The target is a restriction endonuclease from an unclassified Arcobacter, or possibly one domain of it.

Target sequence: MYNCSNIVIDFEVKVYEKVDSSDKYLDLLVYELEKPDNKYAIEFKAPMKSASGNSNQTKTRKKIYKDIARLSYLKEHNKHIINGYFFMITDEKPYFNASTKRDNTFNTSNGHSGNLSSFRNHYKLKNTFNFDFIWENIDENSIVGKFAWLKCIKV

Starting minibinder sequence: MSNKAFVKSAIEFAKKYILVLIFGEGEPDPEEAKEFVEKIKKRLSSEKGKKLSKKERKKLKYAALIALIYYEKYDLRGKRAIFGI

Backbone model:
Amino acid sequence: MYNCSNIVIDFEVKVYEKVDSSDKYLDLLVYELEKPDNKYAIEFKAPMKSASGNSNQTKTRKKIYKDIARLSYLKEHNKHIINGYFFMITDEKPYFNASTKRDNTFNTSNGHSGNLSSFRNHYKLKNTFNFDFIWENIDENSIVGKFAWLKCIKV
Amino acid sequence: MSNKAFVKSAIEFAKKYILVLIFGEGEPDPEEAKEFVEKIKKRLSSEKGKKLSKKERKKLKYAALIALIYYEKYDLRGKRAIFGI
């Protein structure tokens, strides 16, 4: 069994500078101290309502796809990255409710199957990768607070 | 407890949930994870929490997020897990 003292967590690690000069940092890089050549990359999104209103949902949906694409880039181009993991939590229903927009390029609604075609050339992705947006705790009468969360997208 | 010590303690505590989520190791108590999330939320809204740096607040939010995801996946209170899907 792993010991917690054997886990290293590095925050905001510069890993994307070769492909994204203005947005170079990964949220978390995790590895076992004894296996530093086997690392796990984690990106988060947690858009939340504030006193000033909702997040910029259109821009954030694109950034969600960008995060998943960047994790795919790391796995394909960095031999030390074993897997990428994308996690999301939000209290804003438009992320998981059915979209009313005609353009579904960056759709995150519950049950939607997304892909990385919009970012393939930018991040030099070789693989076609589809992923499902499976949201949990989206019923109106949630017992556990007001947040919905995305089933982890593993890359 | 000082903010610096609280953040360090929270990150060390969150490692047990990372062990499950990434490495499949361990079975920490889901109710403990819920209490940890609430402890962080309380600190973030407290007078001491107003003095947290931007970086410190972000680390606490990551720790809480990790624990919340663990709690959701492993809650034993009649959670609507679909067996065999």

All structures here are predicted, and every binding outcome is computed from them rather than measured.

The first candidate carries A63V, in binder helix 4. Its predicted binding strength is higher than that of the starting design. The alanine has no consistent partner, whereas valine reaches target F11, so the gain plausibly comes from extra hydrophobic packing against that ring. This candidate becomes the parent, the design on which further changes are made.

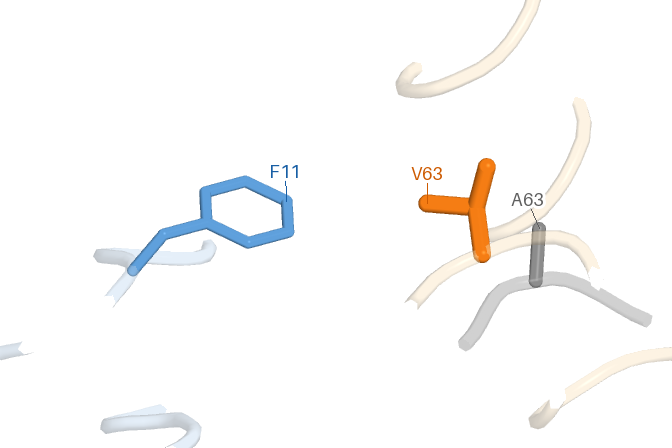
A63V beside target F11, with the old side chain in gray, the new one in orange and the target residue in blue. Here and below, any dashes link polar atoms that lie close in one sampled model; the discussion ignores those that don't recur across predictions.

As a variant of the parent, I66V is predicted to be about as effective a binder. The helix 4 isoleucine lies against target L28 and F44, and the shorter valine keeps only F44. The contact from this position to L28 thus appears dispensable. The parent stays as it is.

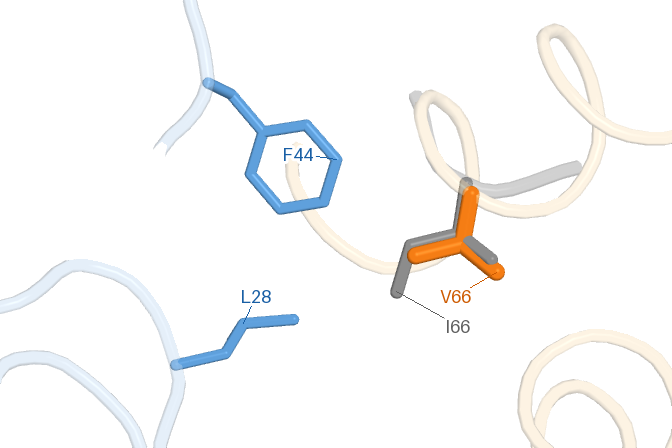
I66V with target L28 and F44.

I69V, one turn further along helix 4, is expected to leave binding roughly as is. Isoleucine touches target F44, F87 and I89, while valine retains just F87. This hydrophobic patch seems to tolerate a slightly smaller branched side chain, but the change is not kept.

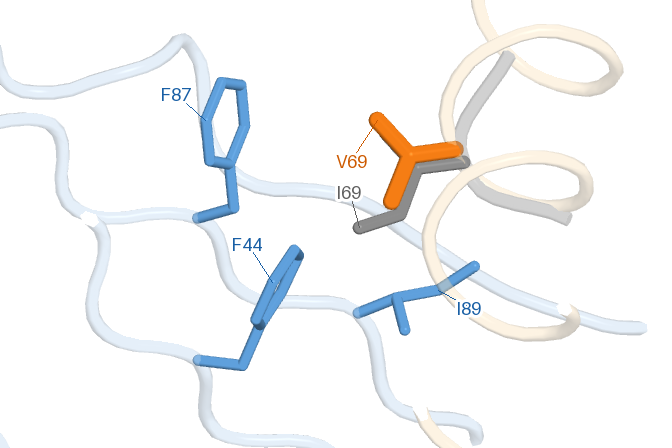
I69V with target F44, F87 and I89.

Swapped into the parent, I11Y+E27M+K73L impairs modelled binding. In helix 1, Y11 preserves the isoleucine's contact with target F11, and also packs against target I9 and hydrogen bonds to its backbone. Binder E27 in a loop and K73 in helix 4 only graze target Y2 and W149, respectively, and their replacements find no lasting partner. Binder I69 also loses target I89. Leaving new hydrophobic groups unpaired may be unfavorable, but the contacts do not clearly explain the decline.

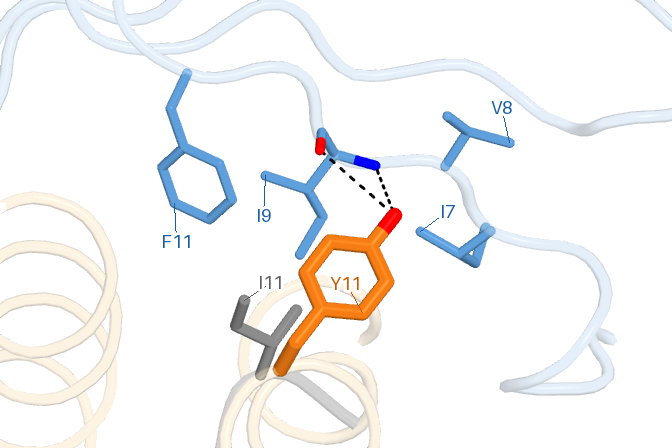
I11Y with target I7, V8, I9 and F11.

Our calculations indicate that I22Y+E27F+P28I+L65F strongly disfavors complex formation. No reliable bound arrangement emerges, so the new contacts are unknown. In the parent, I22 of helix 1 sits among target Y40, I42, Y85 and F87, and L65 of helix 4 meets target F44 and A46, while loop residues E27 and P28 have little or no contact. Aromatic rings may crowd the packed sites, although no single change can be blamed.

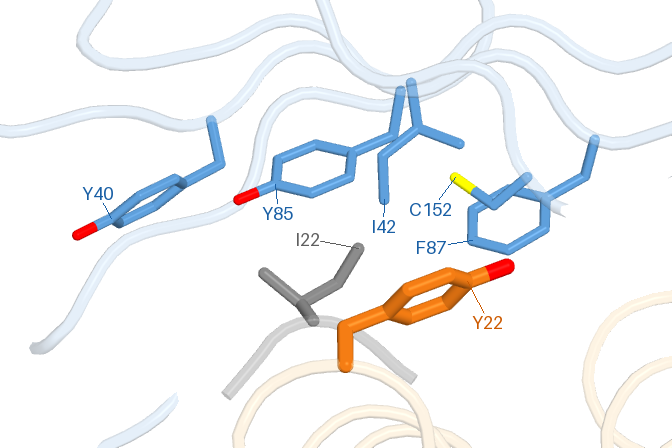
I22Y, laid onto the parent's pose, with target Y40, I42, Y85, F87 and C152.

The effect of K15R on this binder is to lower its predicted affinity. Lysine, in helix 1, rests on target C4 and I7 and hydrogen bonds to the I7 backbone. Arginine keeps the positive charge and makes the same contacts, so these do not account for the loss. Elsewhere, binder I69 loses target I89 and binder I18 gains target V30.

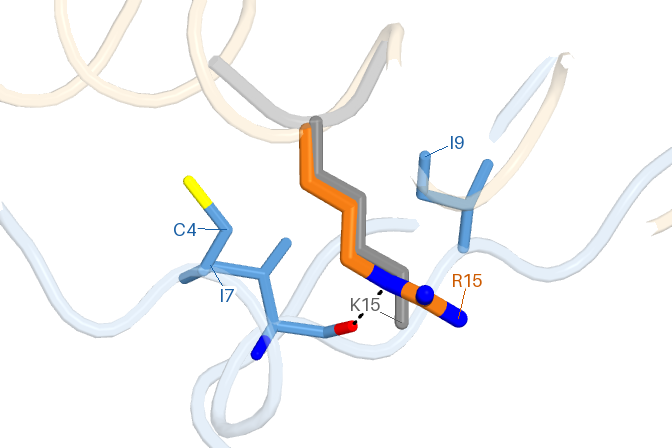
K15R with target C4, I7 and I9.

Computed binding strength for K15G+I66M+R77Y is far lower than for the parent. Glycine gives up the hydrogen bond to target I7 and only brushes target C4 and I9. In helix 4, M66 keeps target F44 and trades L28 for F87, while Y77 reaches target E136, where arginine had no stable contact. Removing the lysine side chain and placing flexible glycine in a helix are plausible costs, though the changes are not tested separately.

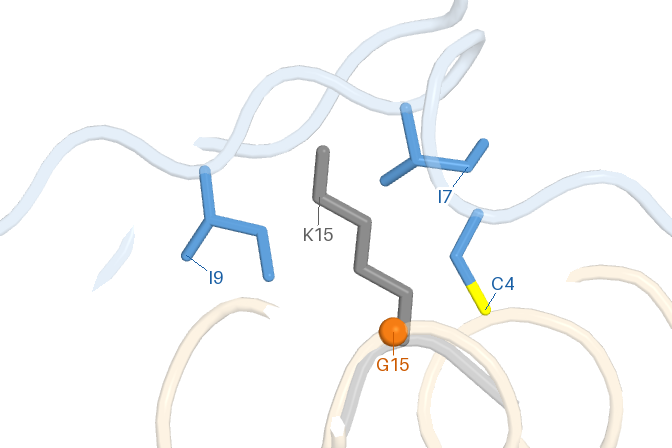
K15G with target C4, I7 and I9.

Relative to the parent, K58R+E72P+I85L is predicted to be a stronger binder. In helix 4, R58 maintains the salt bridge to target E12, and at the binder's C terminus neither I85 nor L85 has a steady partner. E72 lies against target I89, F147 and W149, whereas P72 keeps W149 and forms a backbone hydrogen bond to target N137. The binder also shifts, bringing its L76 and K79 onto target F147. Removing a charge from a largely hydrophobic patch may help, but that effect is not isolated. All three changes pass into the new parent.

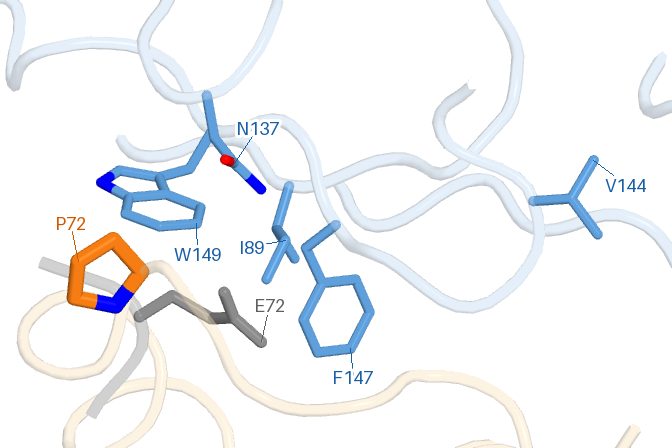
E72P with target I89, N137, V144, F147 and W149.

L19A+I66V+P72L+K73Y is expected to improve binding. L72 gives up the hydrogen bond to target N137 but packs against both I89 and W149. Where K73 only skims target W149, Y73 lies against F87 and W149 and hydrogen bonds to the backbone of target L150 and C152. Tyrosine suits such a site, offering a ring to aromatic neighbors and a hydroxyl to exposed backbone. In helix 1, position 19 exchanges target I7 for Y2, and in helix 4, V66 again keeps only target F44. The binder repositions as well, so the gain belongs to the whole set, which is carried forward as the parent.

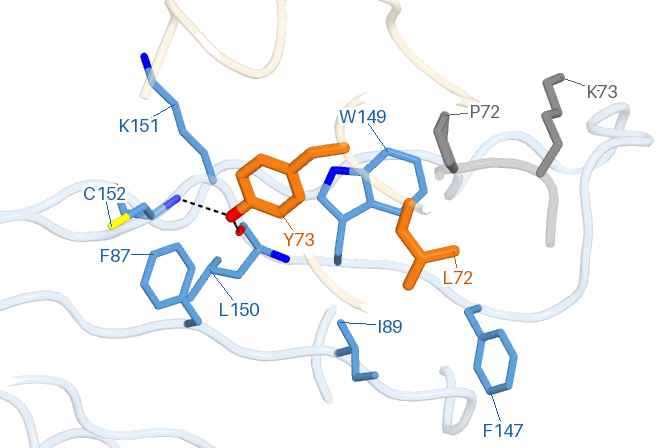
P72L+K73Y with target F87, I89, W149, L150 and C152.

Introduced into this parent, V63F weakens predicted binding. Both side chains contact target F11, but with phenylalanine present, binder I11 loses its own contact with that ring. Since valine also outperforms alanine, the site probably has room for a modest hydrophobic group, while a larger one disturbs its neighbors.

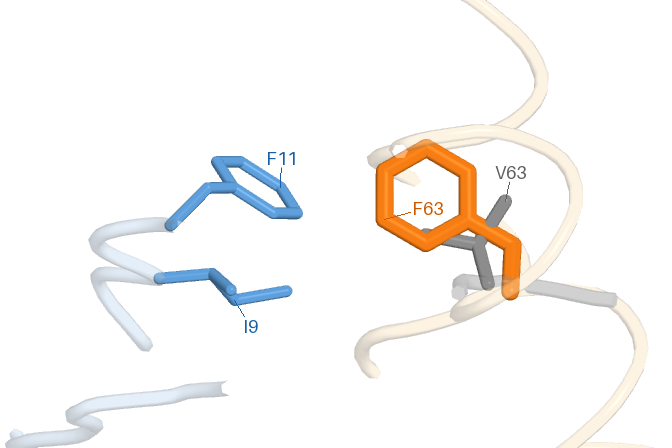
V63F with target I9 and F11.

The calculations indicate that K15H disfavors complex formation. Histidine still touches target C4, I7 and I9, but its hydrogen bond goes to the backbone of C4 instead of I7. Further away, binder L21 and L72 lose target F87 and I89, respectively. Together with K15R, this suggests that the slender, flexible lysine fits here better than bulkier hydrogen bond donors.

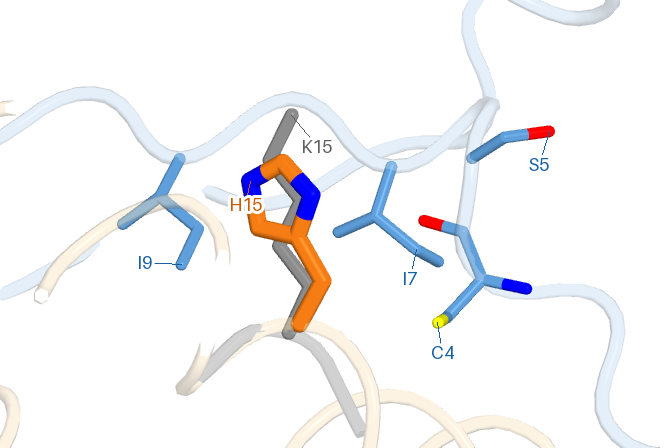
K15H with target C4, S5, I7 and I9.

What K15W+Y62R+R77K does to this binder is lower its computed affinity sharply. The candidate cannot be placed on the target with confidence, leaving only the parent's contacts to interpret. There, K15 bonds to the target backbone and R77 forms a salt bridge with target E136. Y62, in helix 4, packs against target F11, L28 and F44 and hydrogen bonds to E12 and D27. Arginine might suit those acids yet replace the ring poorly, although any of the three changes could contribute.

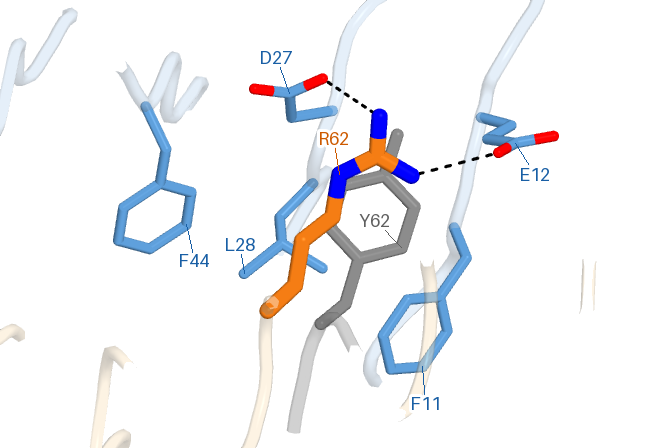
Y62R with target F11, E12, D27, L28 and F44.

Predicted binding strength for K16Y+Y73Q+L76M seems level with the parent. In helix 1, Y16 settles against target C4, which lysine hardly reaches. Q73 loses the tyrosine's hydrogen bonds and most of its packing, and M76 keeps target W149 but not N137 or V144. The new contact may offset these losses, or binder Y73 may matter less than its contacts suggest. The parent is retained.

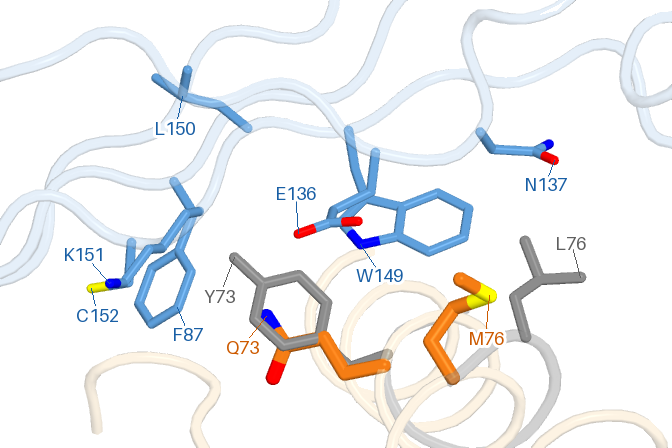
Y73Q+L76M with target F87, N137, W149, L150 and C152.

As a variant of the parent, L21F+I22S+L76K+R77N is modelled as a much weaker binder. F21 keeps the leucine's contact with target F87, but the small, polar S22 holds only target Y40, losing I42 and Y85. K76 and N77 both disengage, removing the packing on target N137, V144 and W149 and the salt bridge to E136. Losses on both helices probably combine, in unknown proportions.

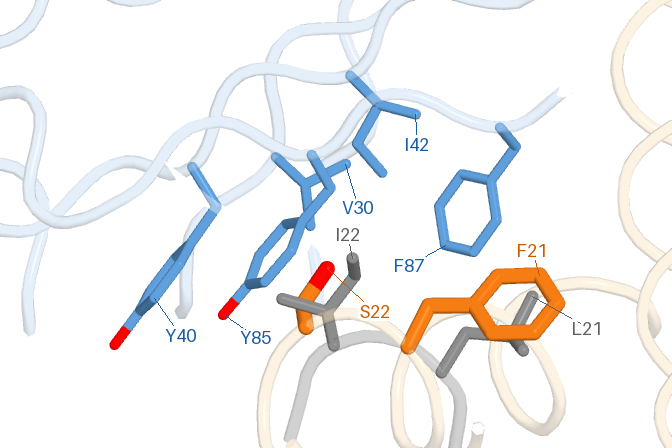
L21F+I22S with target V30, Y40, I42, Y85 and F87.

E25F+Y62F+V66F is expected to weaken binding greatly. Loop position 25 touches target Y2 with either side chain. F62 preserves most of the ring packing but, lacking a hydroxyl, cannot hydrogen bond to target E12 and D27. F66 extends beyond target F44 to L28, I42 and F87, while binder I18, L21 and L65 lose target V30, F87 and I89, respectively. Both the missing hydrogen bonds and crowding at position 66 are possible causes.

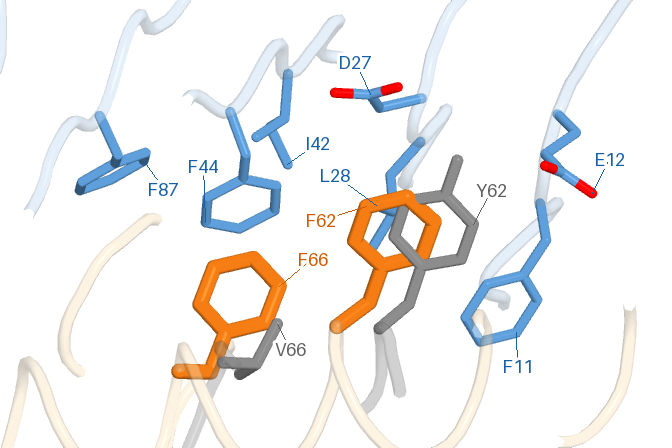
Y62F+V66F with target F11, E12, D27, L28, I42, F44 and F87.

Swapped into the parent, L72F does not appreciably alter predicted binding. Leucine and phenylalanine both rest on target I89 and W149, so the larger ring appears to be accommodated without benefit. The change is not adopted.

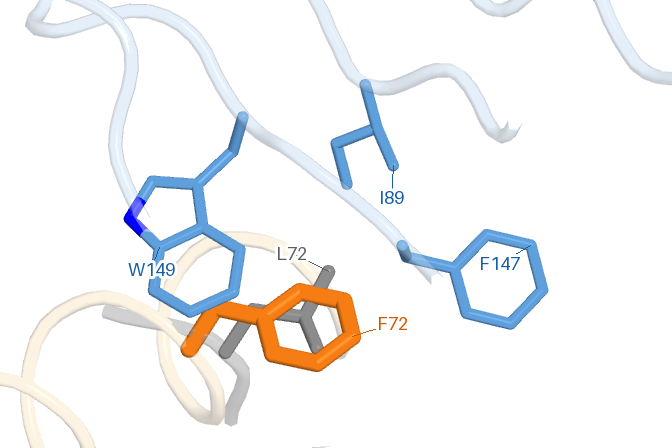
L72F with target I89, F147 and W149.

The best design overall is the ninth candidate, which differs from the start by L19A+K58R+A63V+I66V+E72L+K73Y+I85L. It is predicted to bind far better than the starting design, and its interface is modelled with confidence.

Final sequence: MSNKAFVKSAIEFAKKYIAVLIFGEGEPDPEEAKEFVEKIKKRLSSEKGKKLSKKERRKLKYVALVALIYYLYYDLRGKRAIFGL

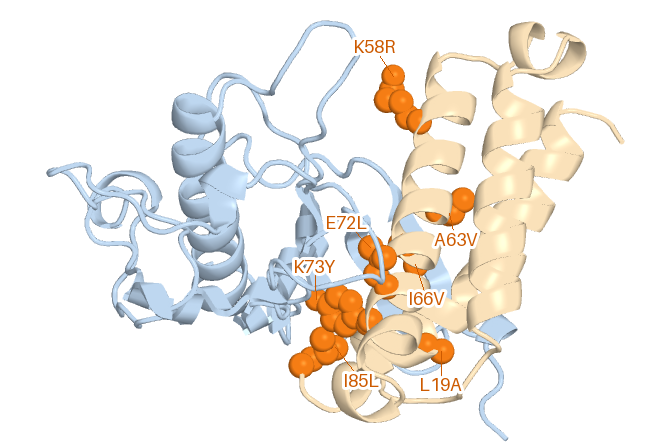
The final complex, with the target in pale blue, the binder in pale orange and side chains that differ from the start as orange spheres.

The predictions favor a binder whose helices 1 and 4 cover the target's hydrophobic strands with well-sized nonpolar side chains, supported by hydrogen bonds and salt bridges. On helix 1, they favor lysine at 15, bonded to the backbone of target I7, and the best design keeps isoleucine at 22 against target Y40, I42 and Y85. On helix 4, they favor valine at 63 against target F11 and, on evidence from combined changes only, tyrosine at 62 to reach target E12 and D27. Either isoleucine or valine serves at 66 and 69, and either leucine or phenylalanine at 72. Binder Y73 and L76 cover the region around target W149, though neither is shown to be essential, and arginines at 58 and 77 pair with target E12 and E136.

The predictions disfavor replacing binder K15, even with arginine, and enlarging position 63 to phenylalanine. Less specifically, they disfavor combinations that put aromatic rings at 22, 65 or 66, replace Y62, or strip the contacts from 22, 76 and 77.